The target is a DUF6848 domain-containing protein from Desulfobacterales, possibly a single domain of it.

Target sequence: MAQTSPIENTEEQAATGPKYKAFTHDFFDSFSEQDVSVSLRFAQPGAKSTERAQKQMMKSPTLALKNLCAGSVHPDDKALMTEKFEAFPGLASTFGGALLKACGFGDLGN

Starting minibinder: SIEDEVEAEAKKIVPLLSSRILEKIALAIIPILVFLEQNYGESPLGQLIMRTLKRVLQVIWDQLKENRERARRANQ

This is the structural model for those sequences.
């Protein structure tokens, strides 16, 4: 006899996954002359991801922040993030900086 | 060298600053490094400024790590 009922997702099972928070940045794009709003969801980076970003920062600041974002972004937002970071290279600094502020620095700085 | 002198001064000043202030300074340095890498990465002056800021950032991160270790020991 096969499993007789589908395992129904519970809020407890969903609560055990990463918690994502939306980060939104609004700016004016001078080349298209339009206001742009980019919203991406990120999980809090762990200590390993933060340490990796700190080490990578010494070689390539842009790559370090891109990798930090890529490791933390919601899977459904990854393609959008890639597109927007290519179109607007400064966004890696914007979102990467927000992630660094959110993850380890504030917890240490009581 | 200039980066050696700046690093030496940072090692004197950074331990006197709170973790909150150090975090704000580090968060201000990071976008400057990205800007220099993207716009002045091939410039000798840009490279010098980036190396110097990376030295300061490393001193700050080392101090934040020490502050975390000190806080953990104080809570035992």
């Amino acid at each position: 006899m096969a499993q007789t009922s589908p395992i129904e997702n519970t809020e407890e099972q969903a609560a055990t996954g990463p918690k994502y928070k939306a980060f939104t940045h609004d700016f004016f794009d001078s080349f298209s002359e339009q206001d742009v709003s980019v919203s991406l969801r990120f999980a809090q980076p762990g200590a390993k991801s933060t340490e990796r970003a700190q080490k990578q920062m010494m070689k390539s600041p842009t790559l370090a922040l891109k990798n930090l974002c890529a490791g933390s972004v919601h899977p459904d937002d990854k393609a959008l993030m890639t597109e927007k970071f290519e179109a607007f290279p400064g966004l890696a600094s914007t979102f990467g900086g927000a992630l660094l502020k959110a993850c380890g620095f504030g917890d240490l700085g009581n | 060298s200039i980066e050696d002198e700046v690093e030496a001064e940072a090692k004197k000043i950074v331990p006197l600053l709170s973790s909150r202030i150090l975090e704000k300074i580090a968060l201000a340095i990071i976008p400057i490094l990205v800007f220099l890498e993207q716009n002045y990465g091939e410039s000798p002056l840009g490279q010098l400024i980036m190396r110097t800021l990376k030295r300061v950032l490393q001193v700050i991160w080392d101090q934040l790590k020490e502050n975390r270790e000190r806080a953990r020991r104080a809570n035992q």

All structures and outcomes here are computed predictions of the interface, and none has been tested by experiment.

What happens when E23Q takes the charge off a side chain in the binder's second helix? Predicted binding is unchanged. Glu23 rests against the target's Phe105, in a loop, and Gln23 does the same. The two side chains are nearly identical in shape, which is probably what this contact depends on. The starting design remains the current lead.

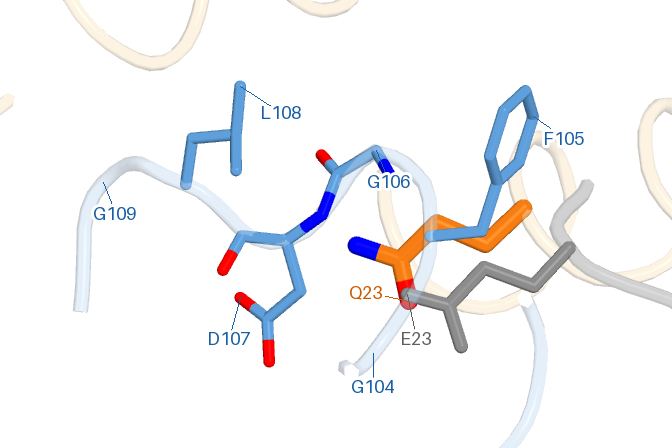
E23Q beside the target's Gly104 to Gly109, with the old side chain in gray, the new one in orange and target residues in blue. These views use one predicted model apiece and draw its polar contacts as dashes; the description keeps to bonds found in a majority of the models.

And if that charge is reversed, with E23K? The mutant ranks level with the current lead and is not kept. Lys23 also lies against the target's Phe105. Glutamate, glutamine and lysine all have a hydrocarbon stem that can meet an aromatic ring, so the charge at the tip seems to matter little in this design.

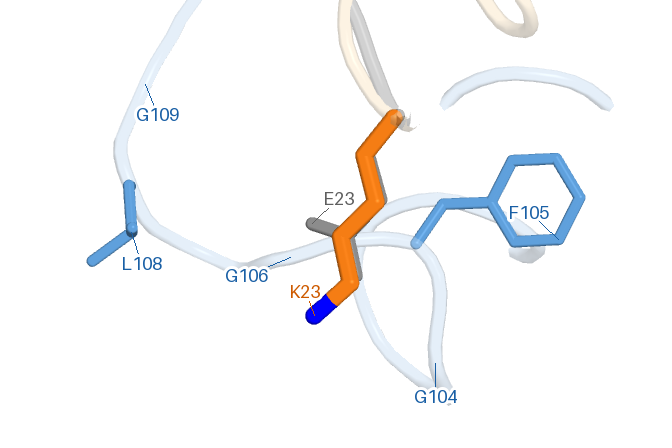
E23K with the target's Gly104, Phe105, Gly106 and Leu108.

How does an aromatic ring fare in the third helix, with Q58F? It ranks worse. Gln58 touches the target's Met58. Phe58 keeps that contact and reaches the target's Gln54 too, but the binder's Leu57 and Trp61 both lose touch with the methionine. The rigid ring may gain its own contact at the expense of its neighbours' packing.

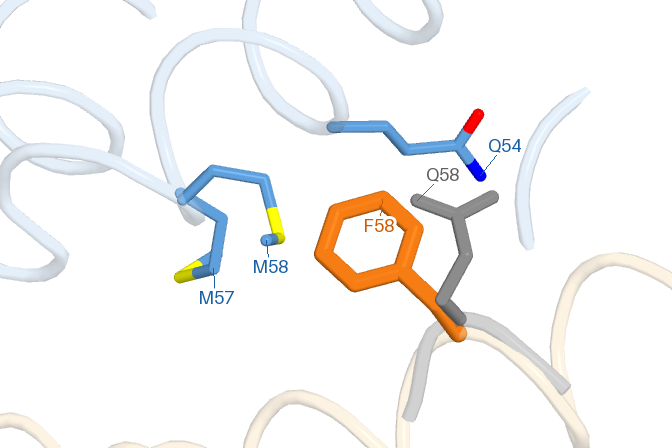
Q58F with the target's Gln54, Met57 and Met58.

What about a ring further along that helix, with L64F? Predicted binding holds steady, and the mutation is left behind. Leu64 only grazes the target's Phe105, whereas Phe64 settles against both Phe105 and Gly106. The added contact does not explain the flat result, a reminder that touching more of the target need not raise a design's rank.

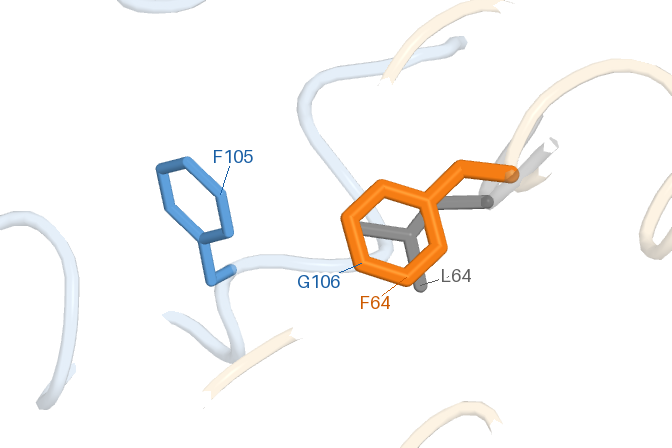
L64F with the target's Phe105 and Gly106.

What does Q38D do in the second helix? This mutation is expected to reduce affinity. Gln38 just brushes the target's Thr62 and Pro89. Asp38 forms a hydrogen bond to Thr62, and elsewhere the binder's Glu23 picks up the target's Leu108. These gains leave the decline unexplained. One possibility is the cost of placing another negative charge right beside the binder's Glu37.

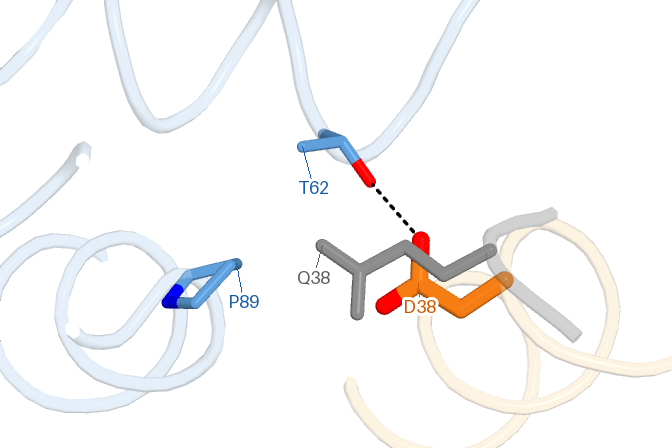
Q38D with the target's Thr62 and Pro89.

Does it matter where a side chain branches, as I30L asks? Here predicted binding is unchanged. Leu30, like Ile30, nestles against Met57 and Leu65 in the target's helices. The binder's Gln38 gains a hydrogen bond to the target's Thr62, while its Gln58 slips away from the target's Met58. Either aliphatic shape appears to suit this hydrophobic patch, and the current lead keeps Ile30.

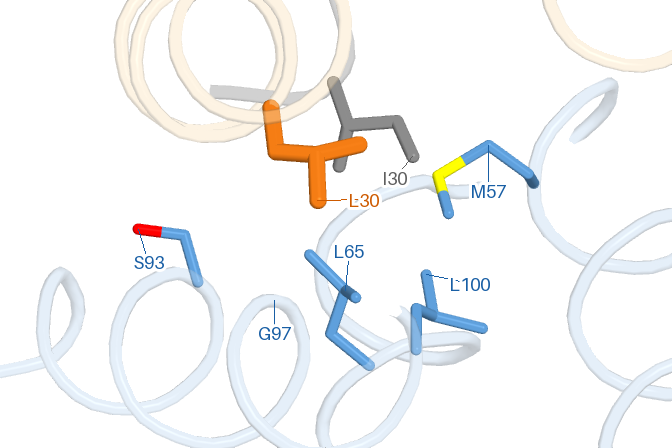
I30L with the target's Met57, Leu65, Ser93, Gly97 and Leu100.

What follows when K54L swaps a lysine in the third helix for leucine? Predicted binding is reduced. Lys54 lies along the target's Met58 and Pro61 and hydrogen-bonds to the backbone of Met58. Leu54 touches the target's Met57 and Met58 but cannot make that bond. The binder's Met50 takes up contact with Pro61, while its Leu57 loses Met58. Lysine probably suits the site because it offers both a nonpolar stem and a donor at its tip.

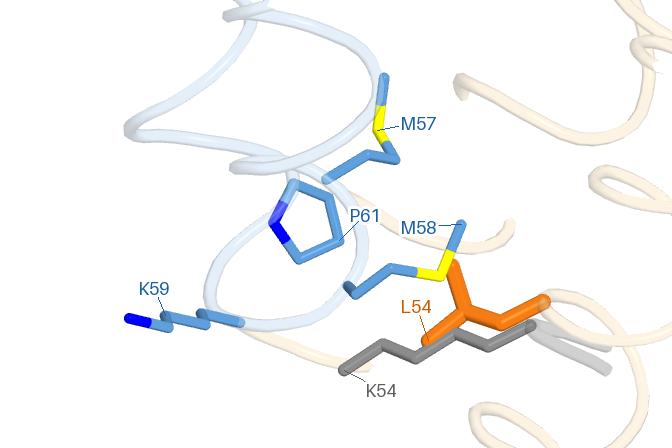
K54L with the target's Met57, Met58, Lys59 and Pro61.

How does binder position 30 respond to a larger residue, with I30Y? The mutant ranks below the current lead. Tyr30 still meets the target's Met57, but exchanges isoleucine's contact with Leu65 for one with Leu100, and the binder's Leu33 now touches Met57 as well. Since leucine is tolerated here, the likely reading is that a compact aliphatic group fits this patch better than a long ring with a polar end.

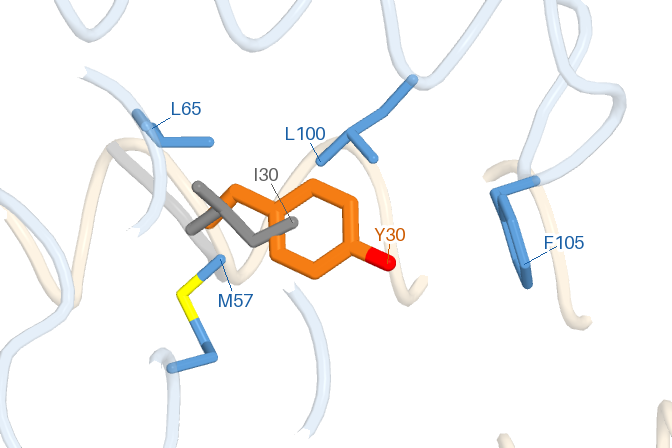
I30Y with the target's Met57, Leu65, Leu100 and Phe105.

What is the effect of one methylene fewer in the second helix, with E37D? Affinity is expected to fall. Glu37 hydrogen-bonds to the target's Ser60 and Thr62, including the Thr62 backbone, and leans on Ser60 and Pro61. Asp37 retains the bonds to Thr62 and the contact with Pro61, but loses Ser60 entirely. The charge is the same, so reach appears to be the issue: glutamate is long enough to engage both hydroxyl-bearing residues.

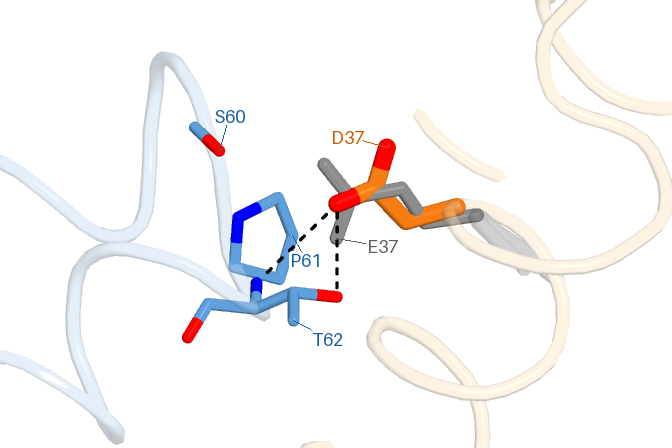
E37D with the target's Ser60, Pro61 and Thr62.

And a smaller aromatic in the third helix, with W61F? Predicted binding is improved, and this mutant becomes the current lead. Trp61 sits among the target's Gln54, Met57, Met58 and Phe105. Phe61 gives up Met57 and keeps the rest, while the binder's Lys54 gains a hydrogen bond to the backbone of the target's Lys59. A smaller, wholly nonpolar ring may let the surfaces settle together more comfortably.

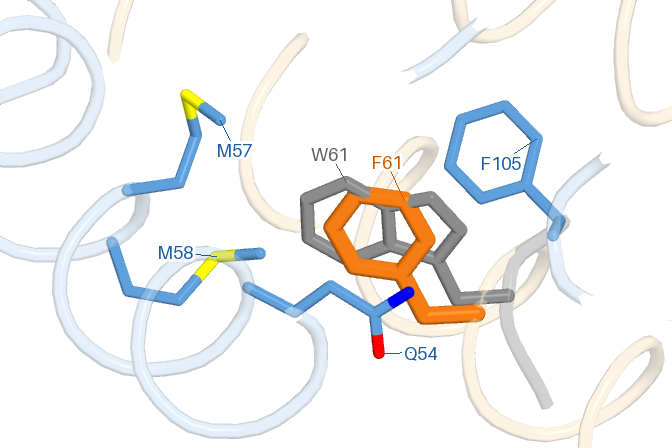
W61F with the target's Gln54, Met57, Met58 and Phe105.

With Phe61 carried forward, what does T52I add? It makes no appreciable difference to the ranking and is not adopted. Neither Thr52 nor Ile52, in the binder's third helix, makes a lasting contact with the target, so the extra hydrophobic surface presumably has no partner there.

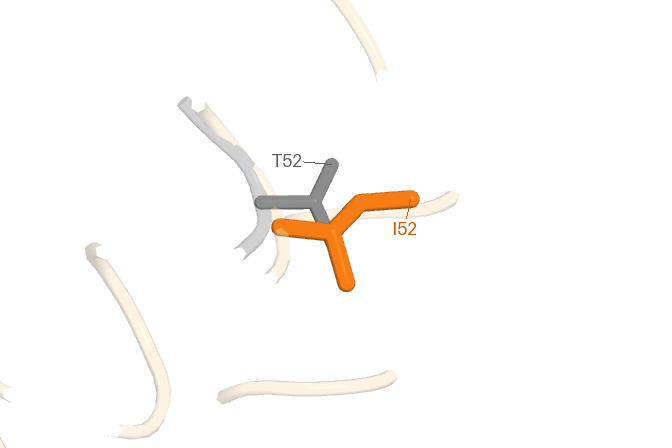
T52I, with no target residue near enough to be drawn.

What comes of replacing the proline inside the second helix, with P31A? Predicted binding stays where it is, and the proline is retained. Pro31 is at the very edge of contact with the target's Ser93, and Ala31 has no steady partner. The binder's Ile30 also loses the target's Leu65, and its Glu37 stops leaning on Pro61. Alanine generally suits a helix better than proline, but no net benefit shows here.

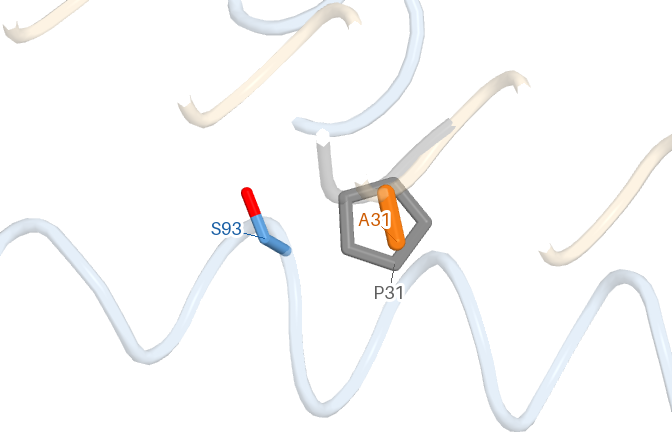
P31A with the target's Ser93.

What happens when A26E puts an acid on that same helix? The mutant ranks far worse. In the current lead, Ala26 sits against the target's Phe105, and Glu26 touches the same ring, so the contacts alone do not account for the drop. A plausible inference is that a spot suited to a methyl group now holds a bulkier, charged side chain, which is costly to shield from water against a nonpolar surface.

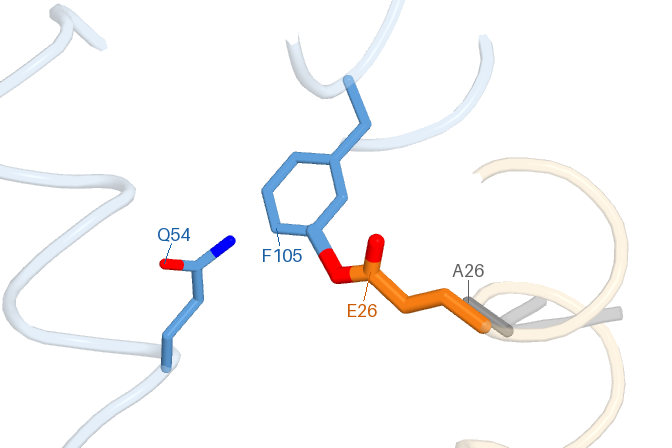
A26E with the target's Gln54 and Phe105.

How much does a single hydroxyl matter, in F61Y? Enough that predicted binding is reduced. Tyr61 meets the target's Gln54, Met58 and Phe105, just as Phe61 does, and its hydroxyl gains no hydrogen bond to the target. Both tyrosine and tryptophan are larger than phenylalanine and carry a polar group, and both rank below it. That suggests a site that prefers a plain ring of modest size.

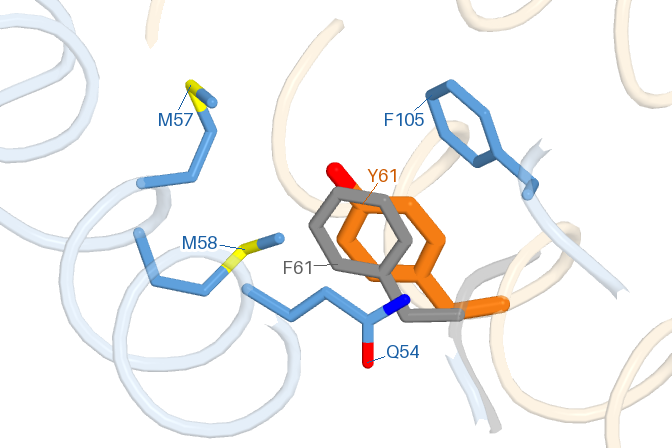
F61Y with the target's Gln54, Met57, Met58 and Phe105.

What does E23Q do now that the binder has Phe61? This time it is expected to enhance affinity, and the mutant takes over as the current lead. Glu23 here lies against the target's Gly104 and Phe105. Gln23 keeps both and adds a hydrogen bond to the Gly104 backbone, plausibly because an amide can donate to a carbonyl where a carboxylate cannot. The binder's Ile30 also gains Phe105, while its Lys54 loses the bond to the target's Lys59. The same mutation is neutral alongside Trp61, so its value seems to depend on how the rest of the interface is seated.

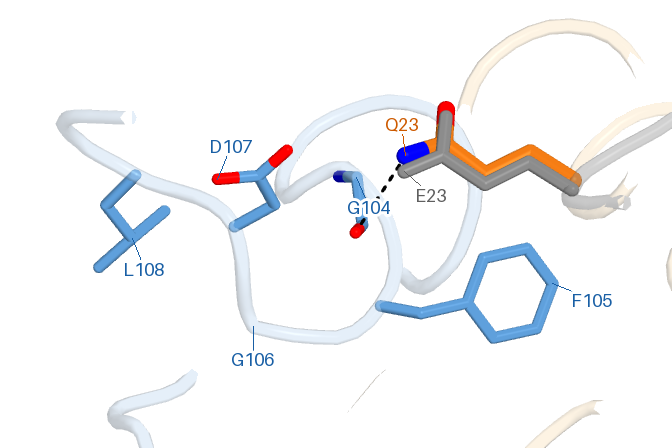
E23Q in the Phe61 design, with the target's Gly104 to Leu108.

Building on Gln23 and Phe61, how does A71L perform near the end of the third helix? Predicted binding is unchanged, so the binder keeps Ala71. Alanine has no persistent contact with the target, and the longer leucine finds none either.

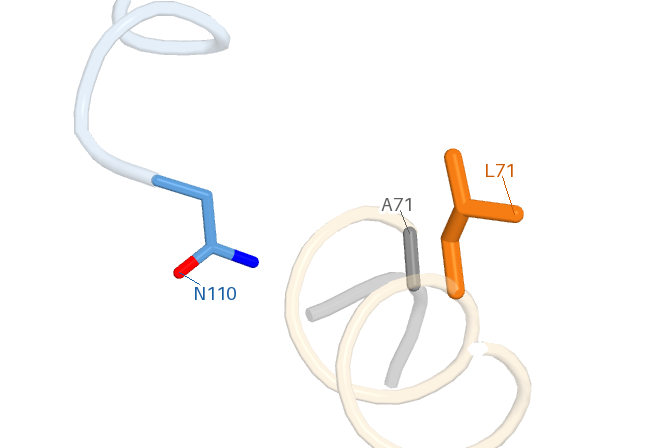
A71L with the target's Asn110.

What about the binder's first helix, with E9I? The mutant ranks about the same and is set aside. Neither Glu9 nor Ile9 engages the target, which probably explains why so marked a change, from charged to hydrophobic, goes unnoticed.

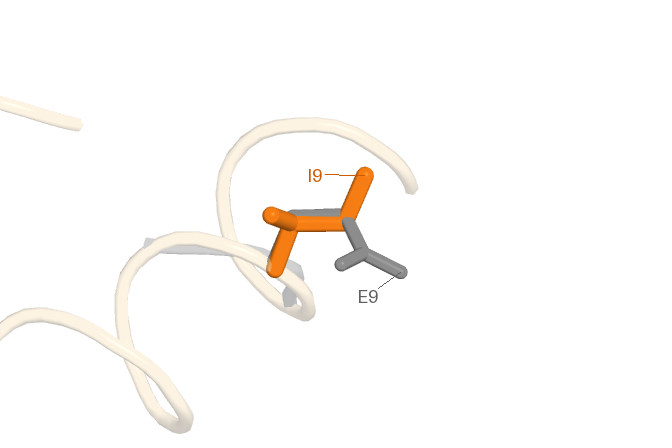
E9I, with no target residue within drawing range.

How does a β-branched residue fare at binder position 71, with A71V? The prediction again shows no real change, and the current lead stands. Val71, like alanine and leucine, forms no steady contact with the target. This position appears to lie outside the working interface.

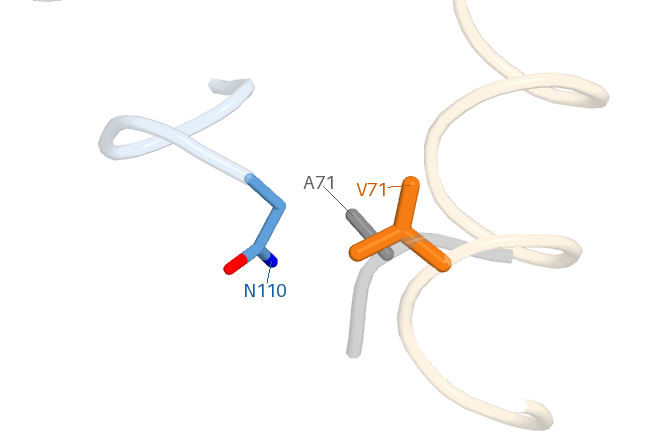
A71V with the target's Asn110.

And what if E37Y puts a ring in place of the binder's Glu37? Predicted binding is sharply reduced. Glutamate supplies the hydrogen bonds to the target's Ser60 and Thr62, and with Tyr37 the complex cannot be modelled with confidence, so no new contacts can be described. Taken with E37D, this suggests that the site needs both the carboxylate and its particular reach.

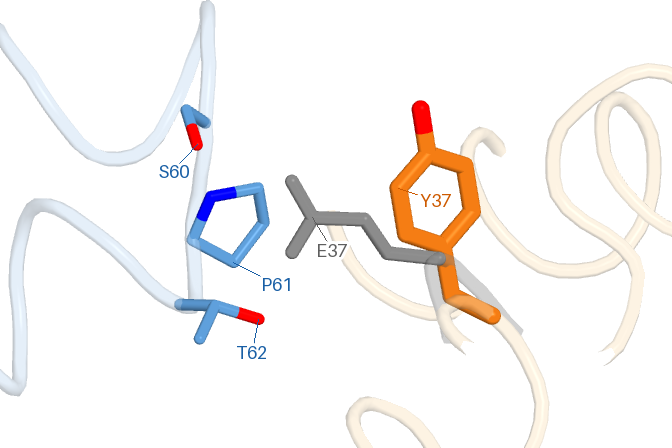
E37Y with the target's Ser60, Pro61 and Thr62.

The best design overall is W61F+E23Q, which ranks better than the start and has a confidently predicted interface.

Its sequence: SIEDEVEAEAKKIVPLLSSRILQKIALAIIPILVFLEQNYGESPLGQLIMRTLKRVLQVIFDQLKENRERARRANQ

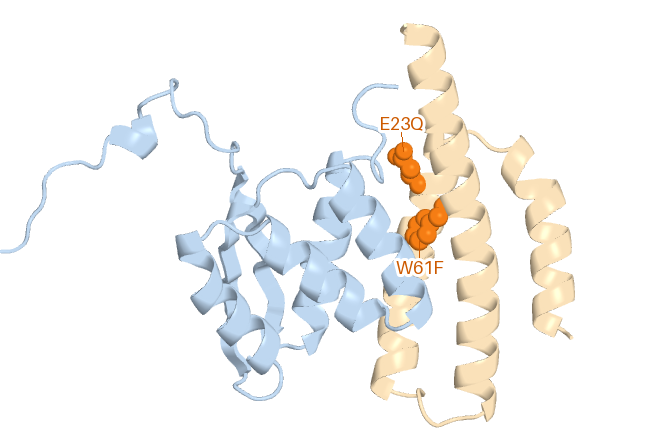
The whole final complex, with the target in pale blue, the binder in pale orange and the side chains changed by W61F+E23Q as orange spheres.

So what does this target want from a binder? The predictions favor a closely fitted nonpolar face, presented by the second and third helices. Around the target's Phe105, that means a small Ala26, aliphatic Leu27 and Leu64, and a plain ring at binder position 61, which also covers the target's Gln54 and Met58. Binder position 30 takes isoleucine or leucine against the target's Met57 and Leu65. The binder's Leu33 and Val34 cover the target's Pro61, and its Leu57 and Gln58 lie against the target's Met58.

The predictions also favor polar side chains of the right length around that face: Glu37 for the target's Ser60 and Thr62, Lys54 for the Met58 backbone and, with Phe61 present, Gln23 for the Gly104 backbone. In the final model the binder's Lys65 also forms a salt bridge with the target's Glu51, and its Arg68 bonds to the Phe105 backbone, though neither is probed by mutation.

The changes to avoid, by these predictions, are above all glutamate at binder position 26 and tyrosine at 37. Aspartate at 37 or 38, leucine at 54, tyrosine at 30, phenylalanine at 58, and tyrosine or tryptophan at 61 also rank lower. Added hydrophobicity at positions 9, 52 and 71, away from the contact surface, brings no predicted gain.